# Fitting a nanobody to the RelE toxin

A surface that mixes grease and charge poses an awkward chemical problem. Nonpolar side chains gain from being covered, while charged ones pay for any water they lose unless a suitable partner replaces it. The site here, formed by helices and a neighboring strand on the addiction module toxin RelE from Planctomycetota, has both kinds close together.

The target sequence, which may be one domain of the protein: MAYRVEIDRQALKVMAGLPNKIQRQIAERIDSLADDPFPPDAEQIKGQVDIRRIRSGDYRIAYTIRKNILCVLVLRIGDRKDFYRYFDR

The starting nanobody: DVQLQASGGGSVQAGGSLRLSCVASQNISNILLMGWYRQVPGSQRERVALIINGGTDYAGSVEGRFTISRDNAKNSIYLQMNNLKPEDSAVYYCRALSSGDYWGQGTQVTVSS

Folding the sequences together gives this model.
């Protein structure tokens, strides 16, 4: 079963500014979510019930799953140092 | 919004070649990945060939026989398929993933013994 993937426009802009090798690694992780949105390293972000994150090197990818329409929505891509500031209060 | 139109499928004998084309309705810059997938009825869709920002990836079953390419001037991507085998028979779909996830309508490839 394959999921459709959507990417938040700001997340895509952040990705476009990264080195080509990093973009490729992240793109491969995102594509893999279409086949299995529950990889072993996926963790729920604290305080965010329906948001998960996965890793690609020093980068984190936040996403949510809309199972009823088979959609994975990528919400944020960022360096681990700055990534969780988006979700802090 | 990007709309994709796939073409170039058909029937061919084993060992033959086909070239699939996929034309986008607008410039396909800033795309995270683009590529070709295929599906046989009753099976999950399978990755065939991807272009990911400066690199290409191929399924092991097609490596060395298939070549993906992009022509930005024509808003197009292509799949050159050489030395075709009966197991390559499928509907082939092109895809472009950016902020949205765009899929072509598919084109049938049939390879007979």
């Amino acid at each position: 079963m394959a999921y459709r993937v959507e990417i938040d426009r700001q997340a895509l802009k952040v990705m476009a500014g990264l080195p080509n090798k990093i973009q490729r690694q992240i793109a491969e992780r995102i594509d893999s979510l279409a086949d299995d949105p529950f990889p072993p390293d996926a963790e729920q972000i604290k305080g965010q019930v329906d948001i998960r994150r996965i890793r690609s090197g020093d980068y984190r990818i936040a996403y949510t799953i809309r199972k009823n329409i088979l959609c994975v929505l990528v919400l944020r891509i960022g360096d681990r140092k700055d990534f969780y500031r988006y979700f802090d209060r | 919004d990007v709309q994709l139109q796939a073409s170039g499928g058909g029937s061919v004998q084993a060992g033959g070649s086909l070239r699939l084309s996929c034309v986008a309705s607008q410039n396909i810059s800033n795309i995270l990945l683009m590529g070709w997938y295929r599906q046989v009825p009753g099976s999950q869709r399978e990755r065939v060939a991807l272009i990911i920002n400066g690199g290409t990836d191929y399924a092991g079953s097609v490596e060395g026989r298939f070549t993906i390419s992009r022509d930005n001037a024509k808003n197009s991507i292509y799949l050159q398929m050489n030395n075709l085998k009966p197991e390559d028979s499928a509907v082939y779909y092109c895809r472009a993933l950016s902020s949205g996830d765009y899929w072509g309508q598919g084109t049938q490839v049939t390879v007979s013994s």

All structures and binding outcomes here are computed from models of the complex, and none is measured. Each candidate is made from the best design so far, the incumbent, and compared with it. Numbering runs sequentially along each chain, without an antibody scheme, and mutations are always in the binder. The starting design has no reliably predicted pose.

## 1. Leu33Lys and Asn53Gln

These mutations render the binder less potent in the prediction. Lysine puts a charge at a nonpolar CDR1 position, and glutamine lengthens an amide in CDR2. Neither design docks convincingly, so contacts cannot explain the loss.

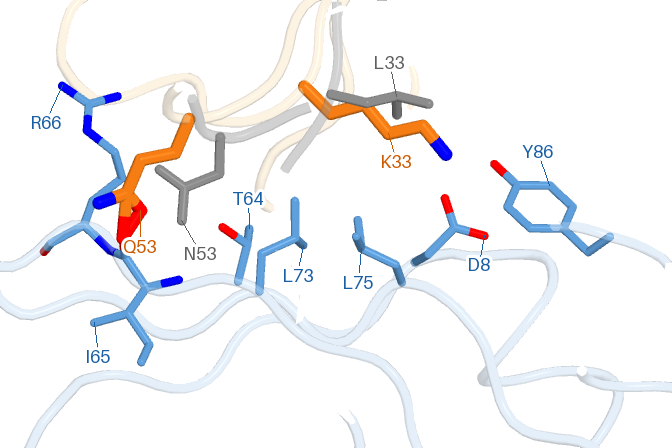
Leu33Lys and Asn53Gln near target Asp8, Arg66 and Tyr86, with the old binder laid onto the new pose, old side chains gray, new ones orange and target residues blue. Here and below, any dashes link polar atoms that lie close in one sampled model; the text follows the consensus of the predictions, so the two can differ.

## 2. Arg95Phe and Asp101Tyr

In terms of predicted binding, this pair is a step backward. Two charged CDR3 residues become aromatic, offering more surface to bury, but the binder still finds no dependable placement.

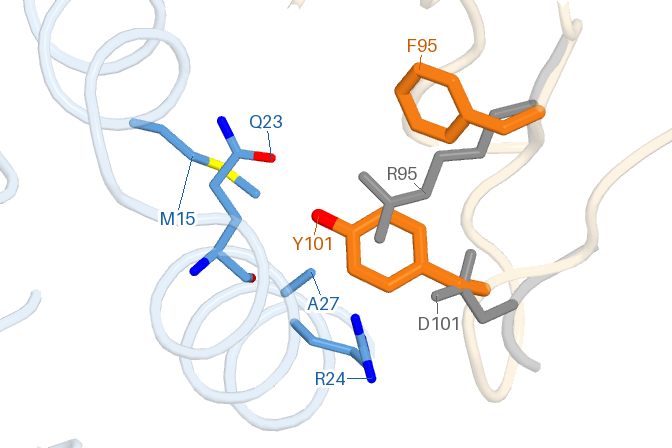
Arg95Phe and Asp101Tyr near target Met15, Gln23, Arg24 and Ala27, with the old binder laid onto the new pose.

## 3. Ser98Thr and Ser99Val

This change seems to hurt modelled binding. Both CDR3 serines give way to beta-branched residues, which restrict the backbone more. The pose remains uncertain, leaving the cause open.

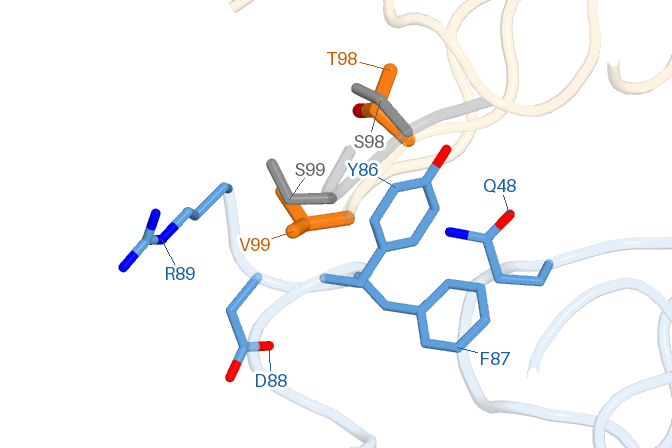
Ser98Thr and Ser99Val near target Gln48, Tyr86 and Phe87, with the old binder superposed on the new pose.

## 4. Leu32Gln and Asp57Lys

These mutations leave the nanobody a weaker predicted binder. CDR1 trades a hydrophobic side chain for a polar one, and CDR2 reverses a charge. There are no trustworthy contacts to show which matters.

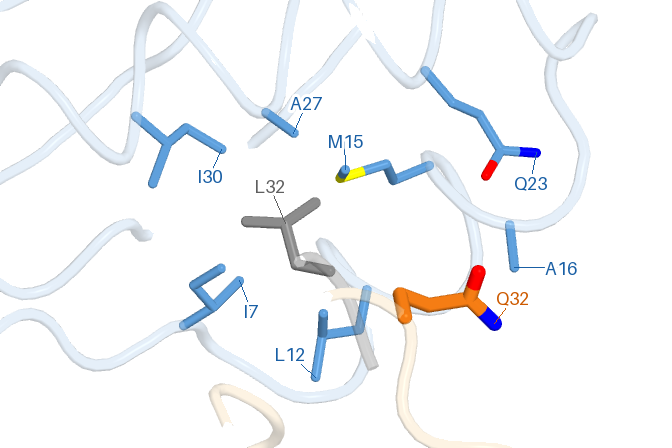
Leu32Gln among target Ile7, Leu12, Met15 and Ala27.

## 5. Ile52Glu and Ser98His

Under this pair, computed affinity moves downward. An acid enters CDR2 and an imidazole ring enters CDR3, and the docking stays too ambiguous to interpret.

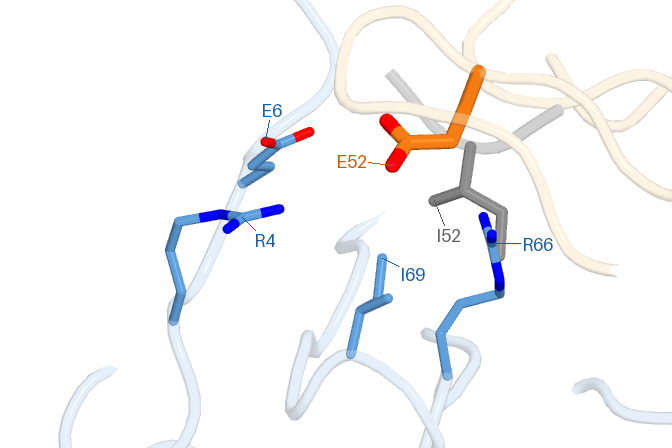
Ile52Glu near target Arg4, Glu6 and Arg66, with the old binder laid onto the new pose.

## 6. Asp57Lys and Gly100Arg

The predicted effect on binding is strongly positive, and this candidate becomes the incumbent. A well-defined pose appears, with Lys57 in CDR2 forming a salt bridge to target Glu28 on a helix, and Arg100 in CDR3 forming one to target Glu6 on the strand. Arg100 also sits near the like charge of target Arg4.

Pairing with acids on separate parts of the site plausibly fixes the binder's orientation. Asp57Lys brought no gain alongside Leu32Gln, so it may need Arg100, the nonpolar residue at 32, or both.

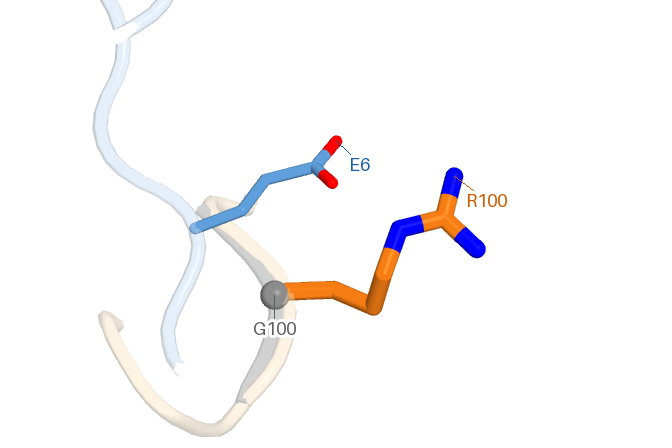
Gly100Arg beside target Glu6.

## 7. Leu50Ile and Asn53Val

These CDR2 mutations render the binder more potent in the prediction, and both are carried forward. Asn53 hydrogen-bonded to target Asn20 and lay against it and Gln23. Val53 gives up that bond but rests against target Asn20, Gln23 and Arg24, with a backbone hydrogen bond to Arg24. Even polar side chains have carbon stems that a valine can cover.

Leu50 only grazed target Asp31, and Ile50 makes no lasting contact. Elsewhere, binder Tyr37 loses its hydrogen bond to Asp31, and Arg100 is no longer close to target Arg4. Better packing and less repulsion could both contribute.

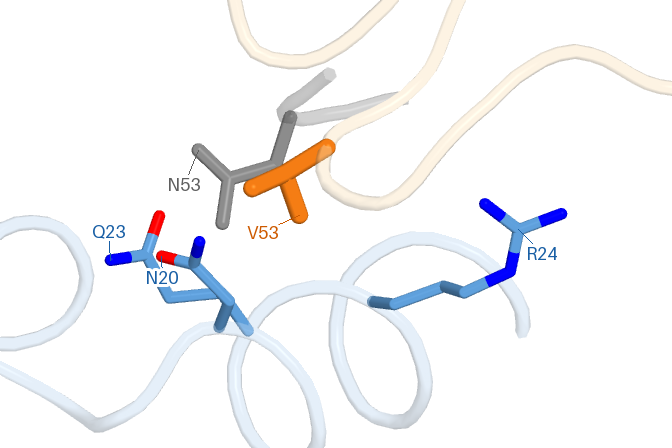
Asn53Val against target Asn20, Gln23 and Arg24.

## 8. Leu33Ile and Ile52Ala

For predicted binding, this is a large step backward. The contact at position 33 shifts from target Asp31 to Ala27. Ile52 leaned on target Arg24, whereas the short Ala52 has no steady partner.

Binder Val53 also loses its contact with target Gln23 and its backbone bond to Arg24, although Gly54 picks up such a bond. The pair appears to disturb the fit along the helix.

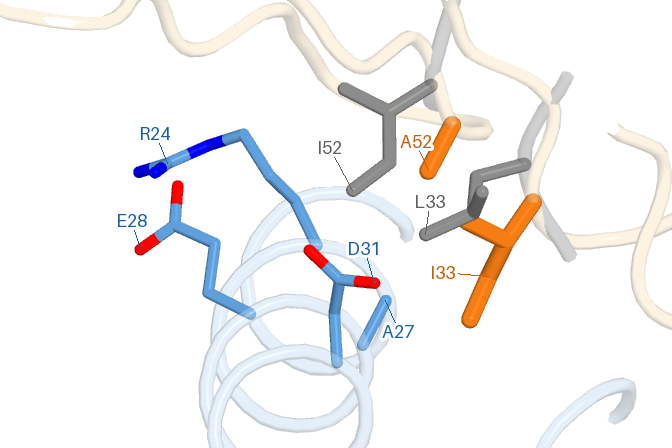
Leu33Ile and Ile52Ala facing target Arg24, Ala27, Glu28 and Asp31.

## 9. Arg95Lys and Leu97Ile

These conservative-looking CDR3 changes seem to hurt modelled binding badly. Lys95 keeps the salt bridge that arginine made with target Asp31. But where Leu97 nestled against target Val5 and Ile7, Ile97 touches Asp31 instead, swapping hydrophobic neighbors for an acid.

Framework residues Tyr37 and Arg45 also let go of target Met1, and Arg100 again nears target Arg4. Keeping charge and rough size does not guarantee the same fit.

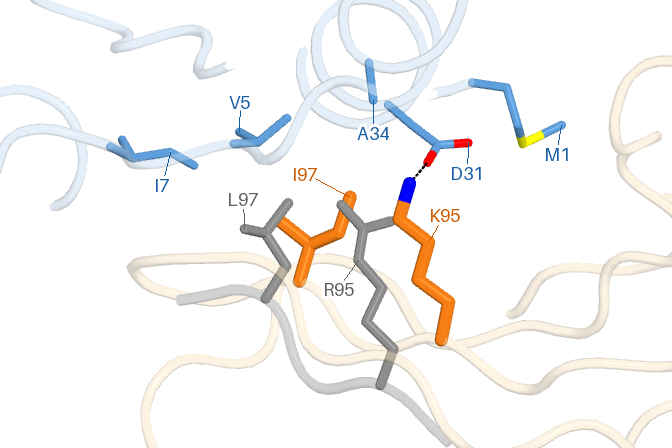
Arg95Lys and Leu97Ile with target Val5, Ile7 and Asp31.

## 10. Leu33Ile and Lys57Ser

This pair leaves the nanobody a much weaker predicted binder. Ile33 retains contact with target Asp31 and adds Ala27. Ser57, short and neutral, loses the salt bridge to target Glu28 and merely brushes Arg24.

Framework Arg47 also loses its salt bridge to target Asp35 and its bond to the Asp31 backbone. Lost charge pairing is a likely cause, though Leu33Ile has now figured in two large declines.

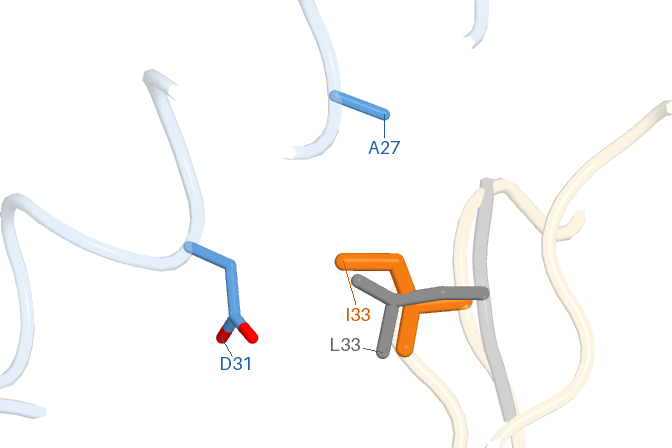
Leu33Ile beside target Ala27 and Asp31.

## 11. Leu97Phe and Ser99Trp

Under these mutations, computed affinity falls sharply. In the incumbent, Leu97 covers target Val5 and Ile7, while Ser99 makes a backbone-to-backbone hydrogen bond with Ile7. With both aromatics installed, no credible pose remains. The rings may be too bulky together for CDR3 to lie along the strand.

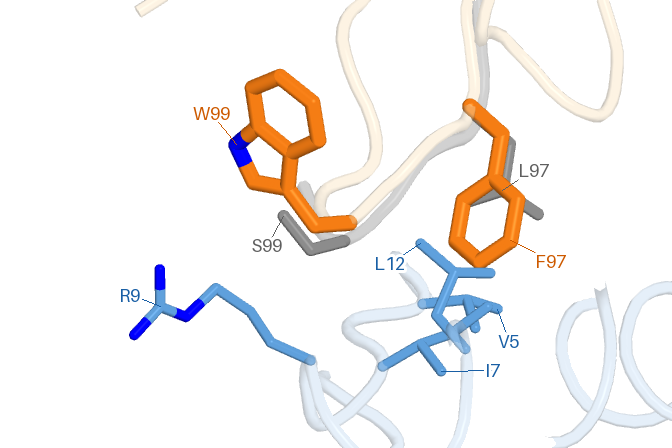
Leu97Phe and Ser99Trp near target Val5, Ile7, Arg9 and Leu12, with the variant laid onto the earlier design's pose.

## 12. Leu32Phe and Ser98Asn

The predicted effect here is strongly negative. Leu32 sat against target Met15 and Ala27, and Phe32 extends that reach to Ile7 and Leu12. Asn98, like the serine, only skims those last two residues.

Meanwhile, binder Asn30 loses target Leu12, Arg45 loses its backbone bond to target Met1, and Arg47 loses its bond to the target's Asp31 backbone. The ring may gain local contact at the cost of displacing the rest of the binder.

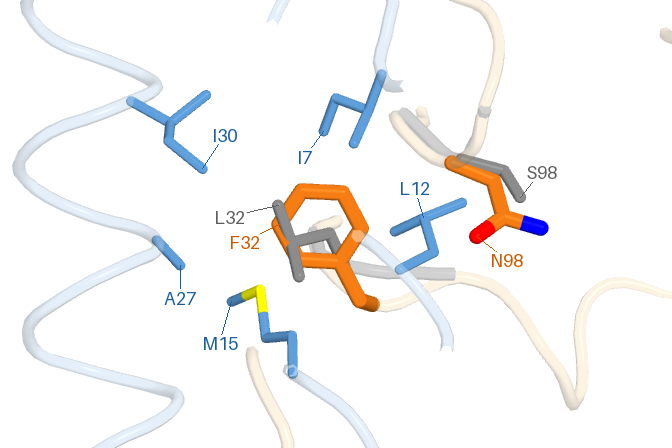
Leu32Phe and Ser98Asn around target Ile7, Leu12, Met15 and Ala27.

## 13. Val53Asn and Lys57Asn

These mutations render the binder far less potent in the prediction. Asn53 hydrogen-bonds to target Asn20 and Gln23, replacing valine's packing and its backbone bond to Arg24. Asn57 reaches target Glu28 with a neutral hydrogen bond in place of a salt bridge. Binder Tyr37 and Arg45 lose target Met1 as well.

Exposed hydrogen bonds compete with water, which may make them poor compensation for packing and charge attraction.

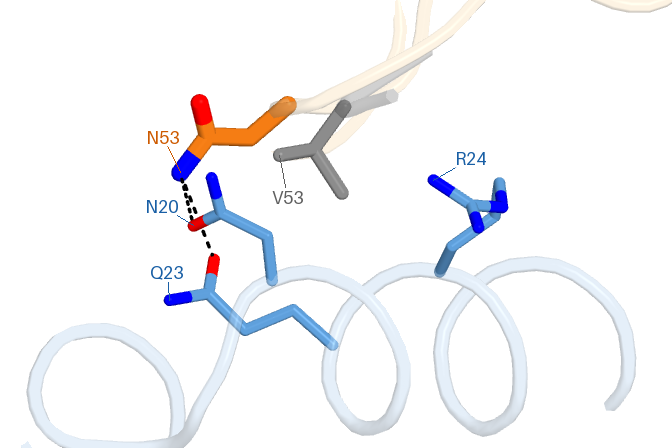
Val53Asn beside target Asn20, Gln23 and Arg24.

## 14. Asn30Tyr and Leu33Val

In terms of modelled binding, this CDR1 pair is a step backward. Tyr30 keeps asparagine's contact with target Leu12, adds Ala16 and hydrogen-bonds to Gln23. Val33 still touches target Asp31.

The contacts do not explain the decline. Every replacement of Leu33 so far has accompanied a loss, but always with a second mutation.

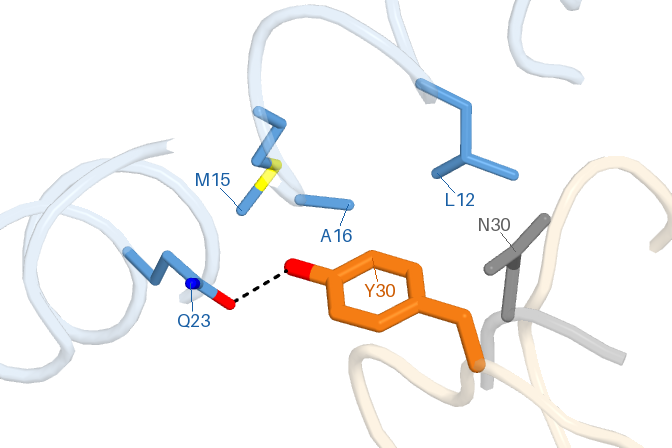
Asn30Tyr with target Leu12, Met15, Ala16 and Gln23.

## 15. Ser99Tyr and Arg100Gly

This change seems to hurt predicted binding greatly. Tyr99 preserves the backbone bond to target Ile7 and adds contact with Arg9. Gly100 forfeits the salt bridge to target Glu6 and hardly reaches Val5.

Binder Tyr37 also loses target Met1, and Val53 its backbone bond to target Arg24. The missing charge, perhaps with glycine's extra flexibility, is a reasonable suspect.

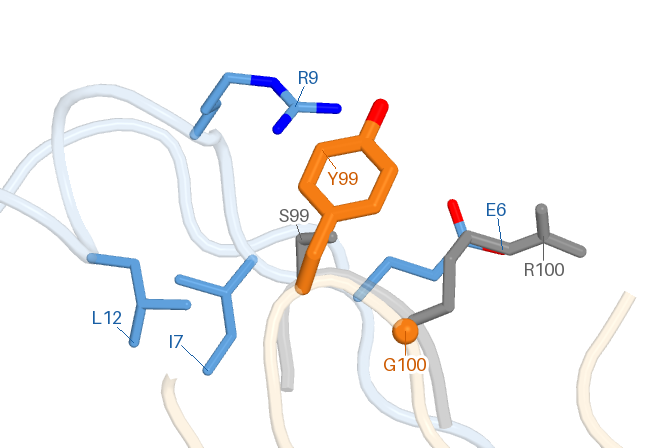
Ser99Tyr and Arg100Gly along target Glu6, Ile7, Arg9 and Leu12.

## 16. Leu32Ile and Gly55Lys

These mutations leave the nanobody a stronger predicted binder, and the candidate becomes the incumbent. Ile32 keeps leucine's contacts with target Met15 and Ala27. Gly55 scarcely met target Arg24, whereas Lys55 lies against it. Binder Leu97 loses contact with target Ile7.

Lysine beside arginine looks unfavorable, but their long stems can touch while the charged tips point apart. That packing may help, as may isoleucine's shape, and the two cannot be separated here.

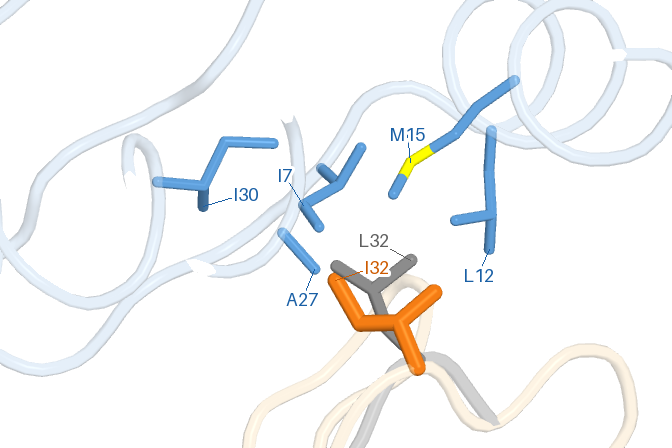
Leu32Ile among target Ile7, Leu12, Met15 and Ala27.

## 17. Ile52Glu and Ser99Asn

Under this pair, computed affinity barely moves, and the incumbent stays. Ile52 contacts target Arg24, Ala27 and Glu28. Glu52 keeps Arg24 and Glu28 but brings its negative charge close to the latter. Asn99 retains the backbone bond to target Ile7 and adds contact with Arg9.

Binder Leu97 regains target Ile7 and Asp101 pairs backbones with target Val5, while Arg45 loses its bond to target Met1. Gains along the strand may offset the costs elsewhere.

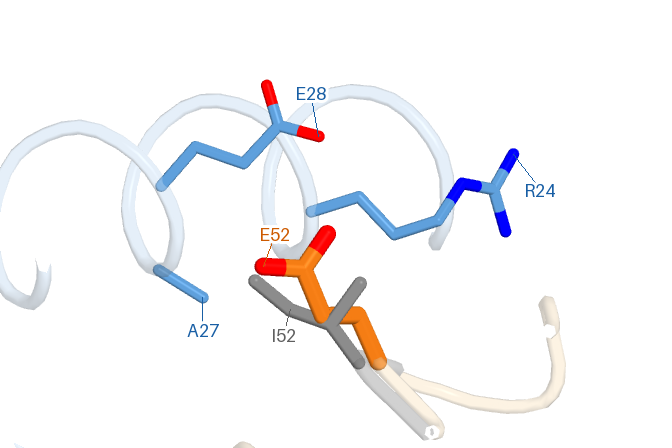
Ile52Glu against target Arg24, Ala27 and Glu28.

## 18. Ser98Asp and Arg100Gly

The effect on predicted binding is negative. Asp98, like serine, stays at the fringe of target Ile7 and Leu12, which offer its charge no partner. Gly100 again gives up the salt bridge to target Glu6. In CDR1, Ile32 trades target Ala27 for Leu12, which Asn30 loses.

Removing Arg100 has now accompanied a decline with two different partner mutations, supporting a role for its salt bridge.

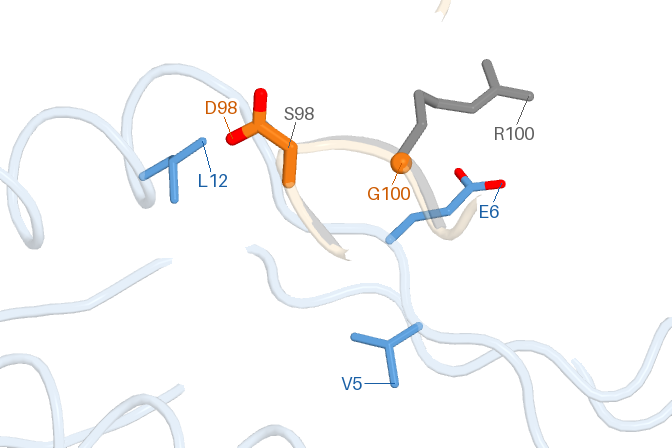
Ser98Asp and Arg100Gly near target Val5, Glu6 and Leu12.

## What this target wants

The best design overall is candidate 16, carrying Leu32Ile, Leu50Ile, Asn53Val, Gly55Lys, Asp57Lys and Gly100Arg. It has a confidently modelled interface and is predicted to bind far better than the start.

Its sequence: DVQLQASGGGSVQAGGSLRLSCVASQNISNIILMGWYRQVPGSQRERVAIIIVGKTKYAGSVEGRFTISRDNAKNSIYLQMNNLKPEDSAVYYCRALSSRDYWGQGTQVTVSS

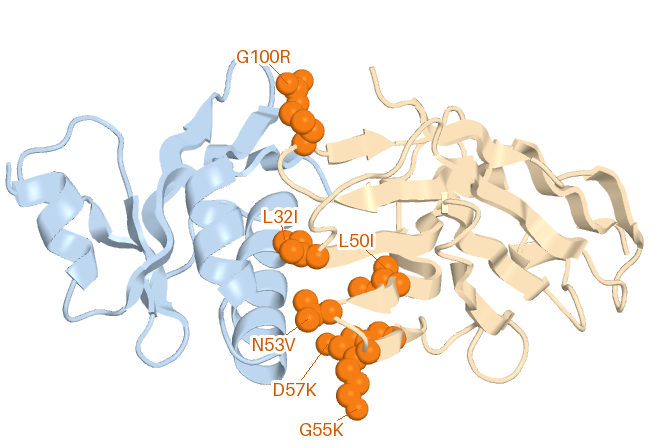
The final complex, with the target pale blue, the binder pale orange and side chains that differ from the start as orange spheres.

The predictions favor long, positive side chains facing the target's acids: Lys57 for target Glu28, Arg100 for Glu6, Arg95 for Asp31, and framework Arg47 for Asp31 and Asp35.

Between these, they favor medium-sized aliphatic residues. Binder Ile32 covers target Met15 and Ala27, Leu33 meets Asp31, and Leu97 rests on Val5. Binder Ile52, Val53 and the stem of Lys55 gather around target Arg24, though position 52 tolerates glutamate when paired with Ser99Asn. Backbone contacts complete the fit: binder Ser99 bonds to target Ile7, Asp101 bonds to the main chain of target Val5, and framework Gln44, Arg45, Tyr37 and Trp103 hold target Met1.

Since the mutations came in pairs, the warnings are inferences. The predictions disfavor removing the positive charge at 57 or 100, shrinking 52 to alanine, replacing Leu33 or Leu97, and adding bulky aromatics at 30, 32 or 99. They favor keeping the whole interface seated over adding contacts at any one position.